The target is a MaoC-like domain-containing protein from Hyphomicrobiales.

Target sequence: MNSATLLQGEKLPTVIIGPFTHENLADYAAASGDFNPLHLDSTVARQYGFSACPVHGMRILSAFEQLLRDWRGDLITLSLKAQFLTPVLVGERATLSGRVAKVEKRGVGFFGVVRLMAHTEQGSPAIVAEARVKQRVK

Starting minibinder sequence: MIEKIRKRLEKYVDDLADVEVEEKEDEITIIIEFDKKIDDEARQAVLGAAYGAASEVFPSHVETVEINFDEDDDDEVIKITFRREKEKEEQ

In silico complex, binder last:
């Protein structure tokens, strides 16, 4: 609650998630209902030009919410906007990172914009995202 | 198509939330209104279910997603907008 304000340019801790397994993707498919064989069948994935099944983009996106909470427990996420680029593949890890792009002080607390990135294990941008957050106050 | 999405999500949330779905040519917006605040685990489950429901309508890849959370003391509203790729409508 009584946490320091955010600073423009402040970097979030880097977080590594994965490596992702076929079981992980099957579990997400069951939870989301997205049973597209692209994510579940290696033969289909190769027909689409991937060396392994791509992880569902929304699965990776969900990790940004956790990254923000683990970074600052006093943040409430107001919105999250994301663009899906290069997929993360089964067997790979993804690296999440971020920085504070903007801070606006508001009486008791603040509002912020956090720019977020997910990179594939090879270093390609997988997701580019922007979160709008506010400081939770009593 | 949107009725199928709405029915699936209504079954998923049961009587805990109201679901509204709007469809445009390249865009689906899902609005879920809870009459109480939900925890992080429930929030993630709802987002996953919304994505799964939307994928039944968009056979092509989703290009962008925008998620808005609006909550007060009594309830929580989640608005999710999925947009598909316009130049590459493959898969």
């Amino acid at each position: 609650m009584n946490s320091a304000t955010l600073l423009q340019g402040e970097k979030l801790p880097t977080v590594i998630i994965g490596p992702f397994t076929h079981e992980n993707l099957a579990d997400y498919a069951a939870a989301s209902g997205d049973f597209n064989p692209l994510h579940l069948d290696s033969t289909v994935a190769r027909q689409y030009g991937f060396s392994a099944c791509p992880v569902h983009g929304m699965r990776i996106l969900s990790a940004f919410e956790q990254l923000l909470r683990d970074w600052r427990g006093d943040l409430i996420t107001l919105s999250l906007k994301a663009q899906f680029l290069t997929p993360v593949l089964v067997g790979e890890r993804a690296t999440l990172s971020g920085r504070v792009a903007k801070v606006e002080k508001r009486g008791v607390g603040f509002f912020g914009v956090v720019r977020l990135m997910a990179h594939t294990e090879q270093g390609s941008p997988a997701i580019v995202a922007e979160a709008r957050v506010k400081q939770r106050v009593k | 198509m949107i009725e199928k999405i709405r029915k699936r999500l209504e079954k998923y949330v049961d009587d805990l939330a109201d679901v509204e779905v709007e469809e445009k040519e390249d865009e689906i917006t899902i609005i879920i209104e809870f009459d109480k605040k939900i925890d992080d685990e429930a929030r993630q489950a709802v987002l996953g279910a919304a994505y799964g429901a939307a994928s039944e309508v968009f056979p092509s890849h989703v290009e962008t997603v925008e998620i808005n959370f609006d909550e007060d003391d009594d309830d929580e509203v989640i608005k999710i907008t999925f947009r598909r790729e316009k130049e590459k409508e493959e898969q």

Every structure and binding outcome here comes from a model, and none has been measured.

The first mutant combines V65A and F69Y, on the binder's third strand, with Q91E at its tail. Its predicted grip is no tighter or looser than the starting design's. A65 keeps the backbone hydrogen bond to target A82 and still meets F84, but no longer reaches M58. Y69 adds a hydrogen bond to target E65, while residue 91 makes no lasting contact. A loss and a gain may be cancelling, and the starting design remains the current lead.

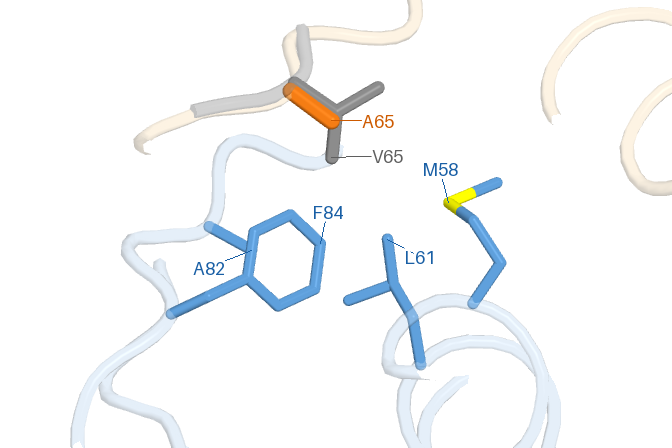
V65A beside target M58, L61, A82 and F84, with the old side chain in gray, the new one in orange and target residues in blue. Dashes in these pictures mark polar contacts in a single prediction; the text goes by what most predictions agree on, which may be fewer bonds.

With S60N in place, the binder is predicted to match the current lead. Neither serine nor asparagine engages the target from this loop position, so the interface has little reason to notice. The swap is not kept.

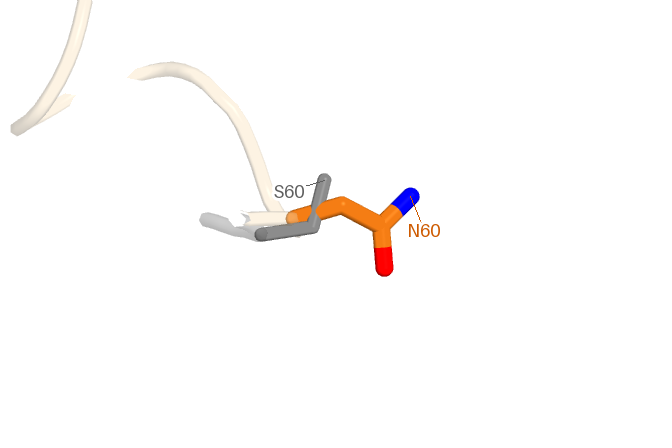
S60N, with no target residue close enough to be drawn.

For T64S, the binding prediction comes back unchanged. This third-strand residue rests against target Q83 as either threonine or serine, which suggests that threonine's extra methyl group contributes little. The lead keeps T64.

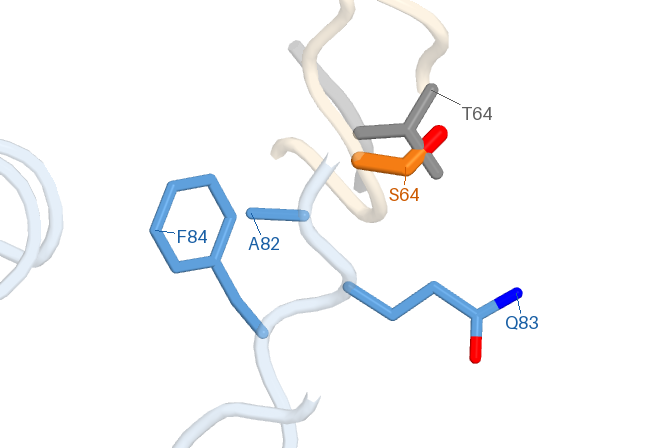
T64S beside target A82, Q83 and F84.

N68V is binding-neutral in the model. Further along the same strand, the polar asparagine and the hydrophobic valine each only graze target L78 and S79, apparently too lightly for their chemistry to matter. The lead stays as it is.

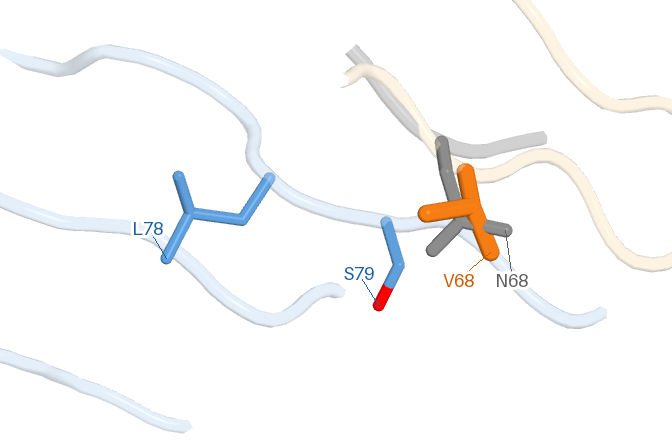
N68V beside target L78 and S79.

The mutant carrying Y51Q, N68S and F82A shows sharply reduced predicted binding and is dropped. The model cannot place it reliably on the target. In the lead, Y51 on the second helix lies against target D34 and M58, while F82 on the fourth strand brushes M58 and N68 is peripheral. Removing two aromatic rings could cost both interface surface and support for the binder's core, though the swaps cannot be judged separately.

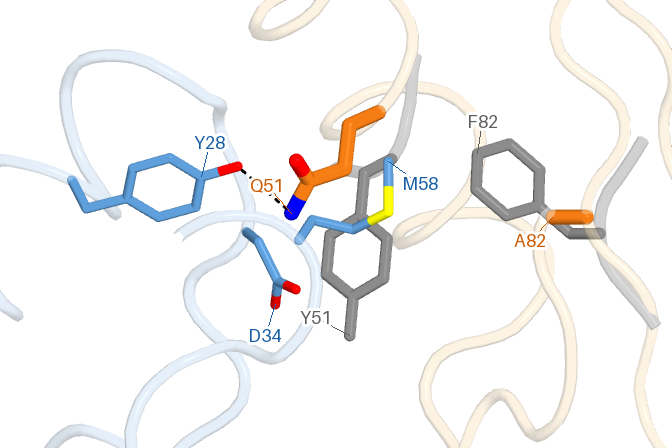
Y51Q and F82A near target Y28, D34 and M58.

With I67S, the modelled complex seems far more loosely bound, and no trustworthy arrangement emerges. In the lead, I67 on the third strand makes a backbone hydrogen bond to target L80, which serine could in principle make too. The likelier problem is the side chain: isoleucine favors strands and may supply hydrophobic bulk that holds this one in position. I67 stays.

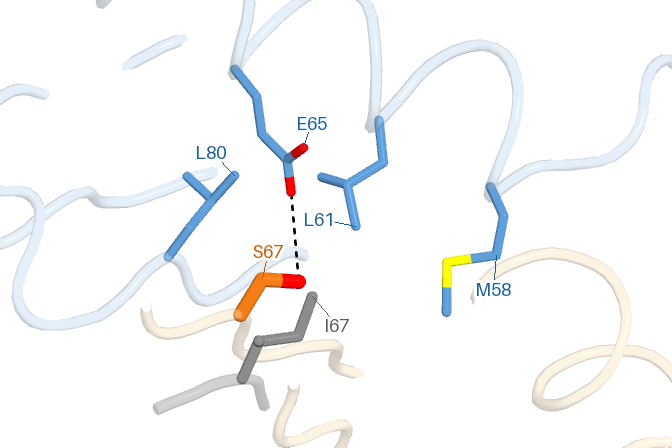
I67S near target M58, L61, E65 and L80.

The Y51W and N68Q mutant has about the same predicted grip as the current lead. Tryptophan preserves tyrosine's contacts with target D34 and M58, adds a hydrogen bond to D34 and reaches F84. Q68 only skims target L78 and S79. A larger aromatic ring seems to fit at 51, but the extra contacts bring no clear benefit, and the mutant is set aside.

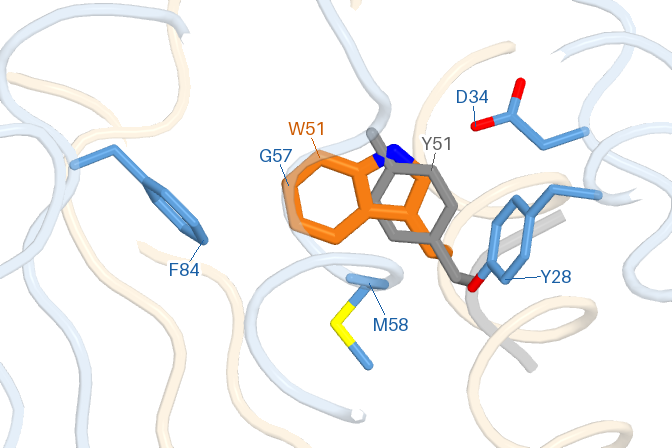
Y51W among target Y28, D34, G57, M58 and F84.

With L47I and A49L on the second helix and I67V on the third strand, the binder is predicted to underperform the current lead by a wide margin. The contacts hardly change and do not explain it. Residue 47 still grazes target M58, residue 49 brushes G33 as well as S32, and V67 keeps the backbone bond to L80. Disturbed packing within the binder is one possibility. None of the swaps is kept.

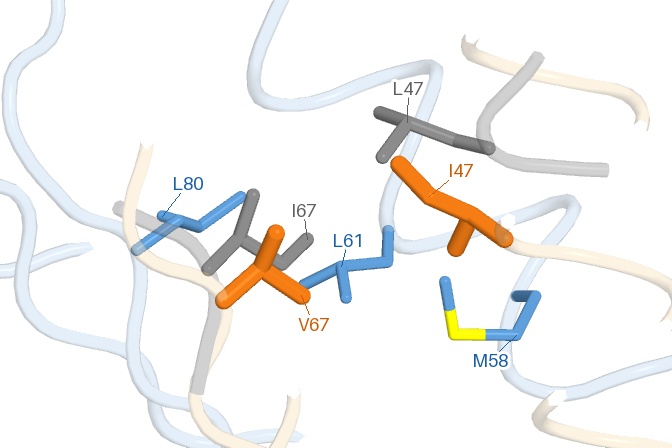
I67V and L47I near target M58, L61 and L80.

For G48Q, G52S and Q91I together, the prediction is weaker binding. The two glycines on the second helix had only light contact with the target. Now Q48 hydrogen-bonds to target Y28 and presses on Y28 and S32, and S52 meets D34, while the tail stays uninvolved. Elsewhere, binder D40 stops resting against target R69. The added bulk may nudge the helix out of position, and the lead is unchanged.

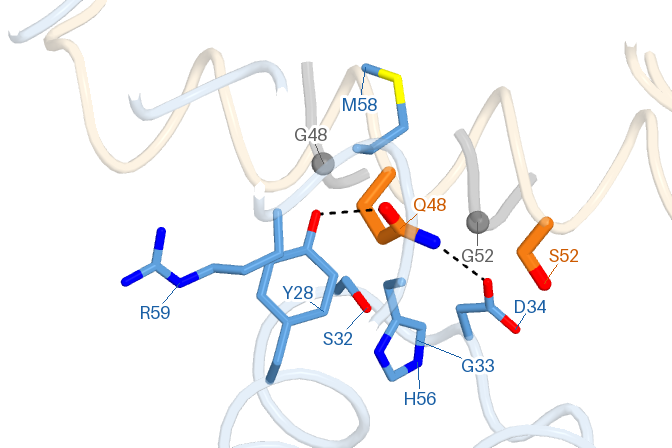
G48Q and G52S near target Y28, S32, G33, D34 and M58.

Pairing P59G with N68Q is a predicted gain for binding. The contacts offer no explanation: loop residue 59 has no lasting hold on the target in either form, and Q68 skims target L78 and S79 as asparagine did. Replacing rigid proline with flexible glycine might help the neighboring third strand settle, but neither swap has been tried alone. This mutant becomes the current lead.

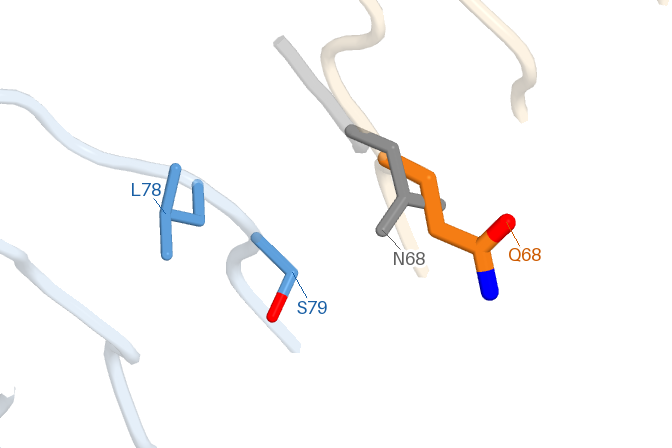
N68Q beside target L78 and S79.

The Y12F, V62L and V65L mutant shows reduced binding in the model. On the first helix, F12 touches target S32 but lacks the hydroxyl that bonded to the backbone of A31. In the loop, L62 loses valine's contact with target F84. On the third strand, L65 newly reaches target M58 and L61. That added hydrophobic contact does not rescue the combination, which is dropped.

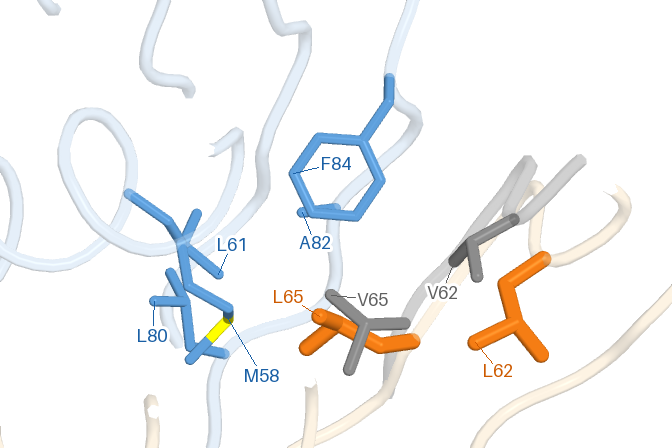
V65L and V62L near target M58, L61, L80, A82 and F84.

With Y51E and F69M, the predicted complex seems more loosely bound. E51 still touches target M58, but loses F84 and brings a negative charge close to the negative D34. M69 keeps the backbone bond to target L78 without the ring's contacts with T77 and L78, and binder V62 also comes away from F84. Charge repulsion and lost aromatic surface could both contribute, so the lead retains its rings.

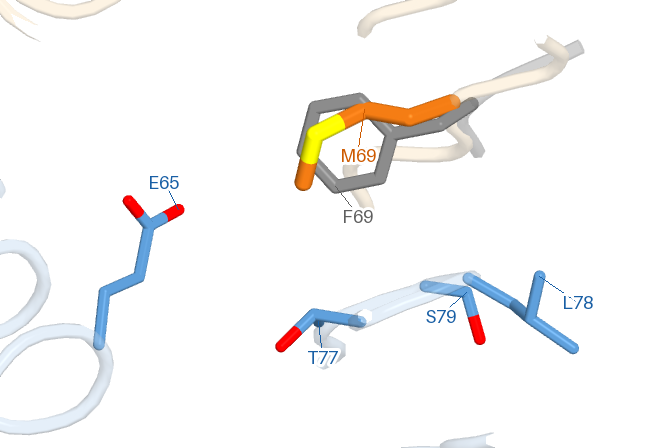
F69M beside target E65, T77, L78 and S79.

The Y51K and V65Y mutant's predicted grip is far looser than the current lead's, and the model finds no dependable way to dock it. Lysine might seem a good partner for target D34, but it removes the ring that lay against M58 and F84. Tyrosine at 65 may also be too large for valine's place beside target F84. Either could be responsible, and neither is kept.

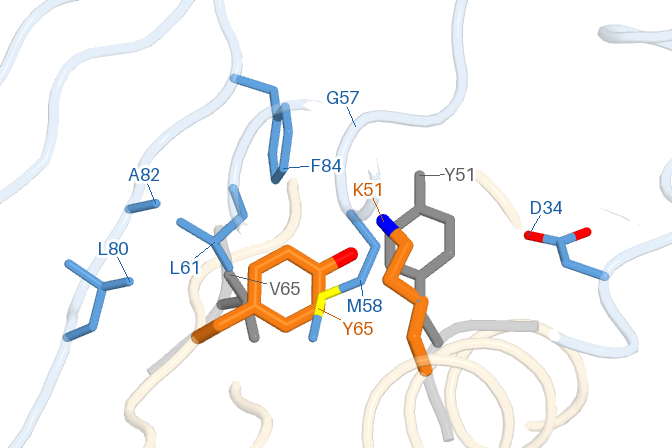
V65Y and Y51K near target D34, M58, L61, A82 and F84.

With S55A in place, the binder appears to match the current lead in predicted binding. On the second helix, serine just brushes target D34 and N36, and alanine gives up that contact. The hydroxyl seems dispensable, but removing it gains nothing, so S55 stays.

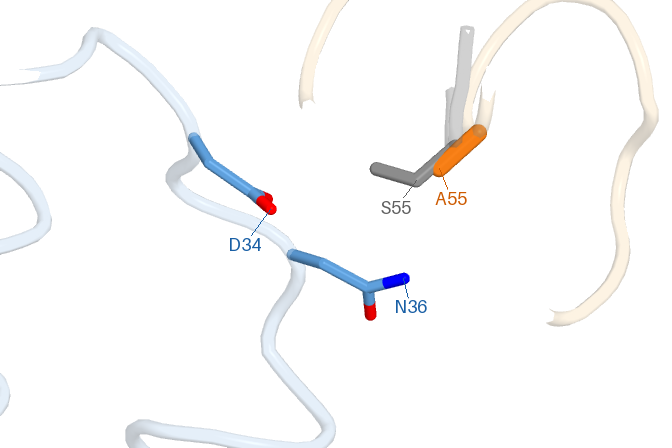
S55A near target D34 and N36.

For Y51T, the model calls binding weakened. Threonine still touches target M58 but falls short of F84. This swap isolates position 51, and suggests that it needs a broad ring to span those hydrophobic side chains. That fits the tolerance of tryptophan, and the poor showing of the mutants containing glutamine, glutamate or lysine there. Y51 stays.

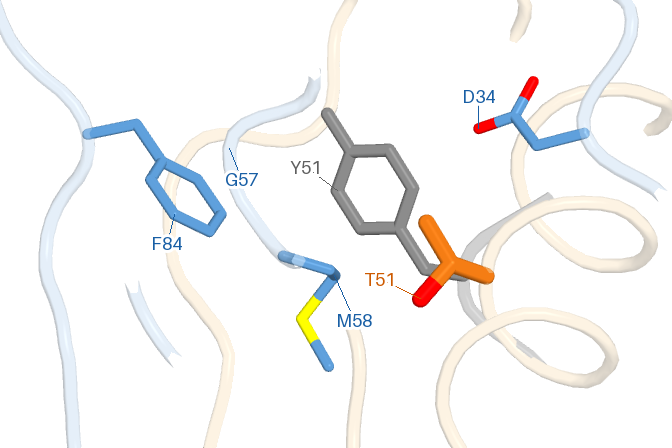
Y51T near target D34, G57, M58 and F84.

L47Q is a gain for binding in the model. On the second helix, leucine only grazed target M58, whereas glutamine's amide hydrogen-bonds to target E65. Binder Q44 also comes to rest against E65, and binder F69 against target S79. A polar group that can reach the target's carboxylate appears more useful here than a lightly engaged hydrophobic one. L47Q joins P59G and N68Q in the current lead.

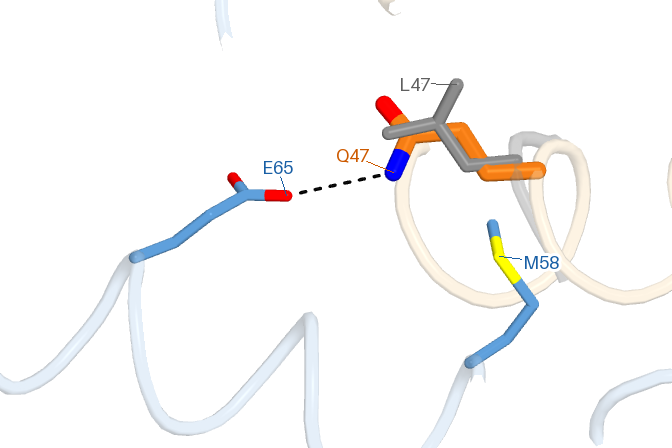
L47Q beside target M58 and E65.

The Y12F, G52A and I80L mutant shows improved predicted binding. F12 still lies against target A31 and S32, though it gives up tyrosine's hold on G33 and its bond to the S32 backbone. A52 turns a glancing contact with target D34 into a closer one, and L80 on the binder's fourth strand now brushes target M58. Meanwhile, binder R43 loses its salt bridge to target E65, and binder Q44 also lets go of that residue.

A snugger fit, or alanine's preference for helices, may outweigh the lost polar contacts. No single swap can take the credit, and Y12F also appeared in an earlier mutant that fared worse. All three enter the current lead.

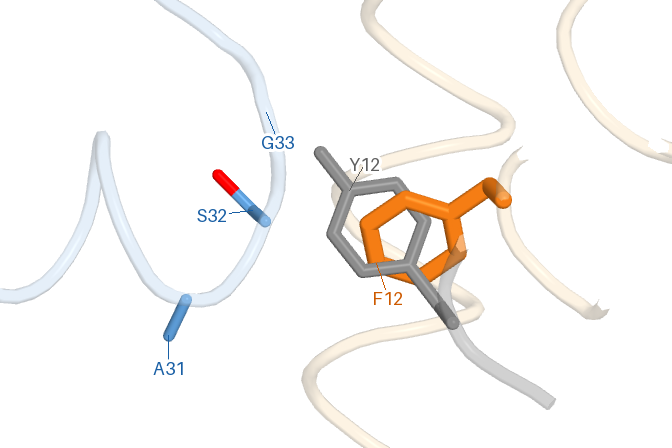
Y12F beside target A31, S32 and G33, with the old binder laid onto the new pose.

With G48Y, the modelled complex seems much more loosely bound. Glycine sat lightly against target Y28, S32 and M58. Tyrosine presses into all of them and hydrogen-bonds to S62, but other contacts disappear: binder F12 leaves target S32, Q44 leaves S62, and D40 loses its salt bridge with R69. As with the G48Q mutant, a large side chain here seems to wedge the helix out of place. G48 stays.

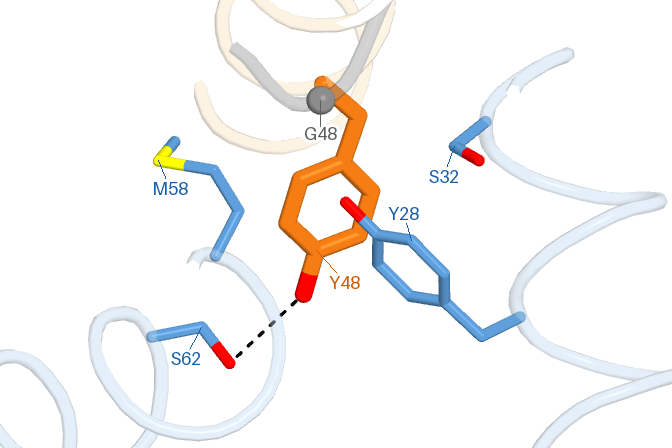
G48Y among target Y28, S32, M58 and S62.

The best design overall therefore carries Y12F, L47Q, G52A, P59G, N68Q and I80L. It is predicted to bind far better than the starting design, and the model is confident in its interface.

Final sequence: MIEKIRKRLEKFVDDLADVEVEEKEDEITIIIEFDKKIDDEARQAVQGAAYAAASEVFGSHVETVEIQFDEDDDDEVIKLTFRREKEKEEQ

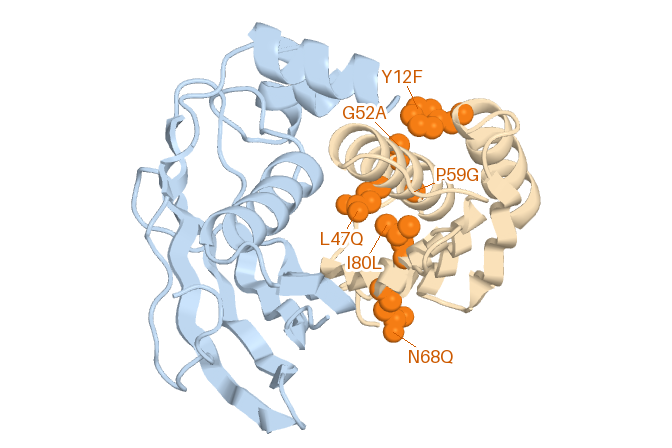
The final complex, with the target in pale blue, the binder in pale orange and side chains that differ from the start as orange spheres.

The predictions favor a binder that lays a strand along the target's own, with backbone hydrogen bonds from binder E63, V65, I67 and F69 to target F84, A82, L80 and L78. Along that strand, the better designs keep a compact hydrophobic residue at 65, isoleucine at 67 and an aromatic ring at 69, beside target T77. Positions 64 and 68 appear more forgiving.

On the binder's second helix, the predictions favor a large aromatic at 51 to cover target M58 and F84, and glutamine at 47 to hydrogen-bond with target E65. Glycine at 48 leaves room near target Y28 and S32, and a small alanine at 52 fits against D34. Binder Q44 meets target S62, and the acidic D40 pairs with target R69. From the first helix, R8 and F12 hold the target's A31 to G33 stretch.

The changes to avoid, by these predictions, are bulk at 48, a small polar residue at 67 and loss of the ring at 51, with an acid next to target D34 and a bulky ring at 65 also suspect. New contacts deserve caution when they come at the expense of those elsewhere in the interface.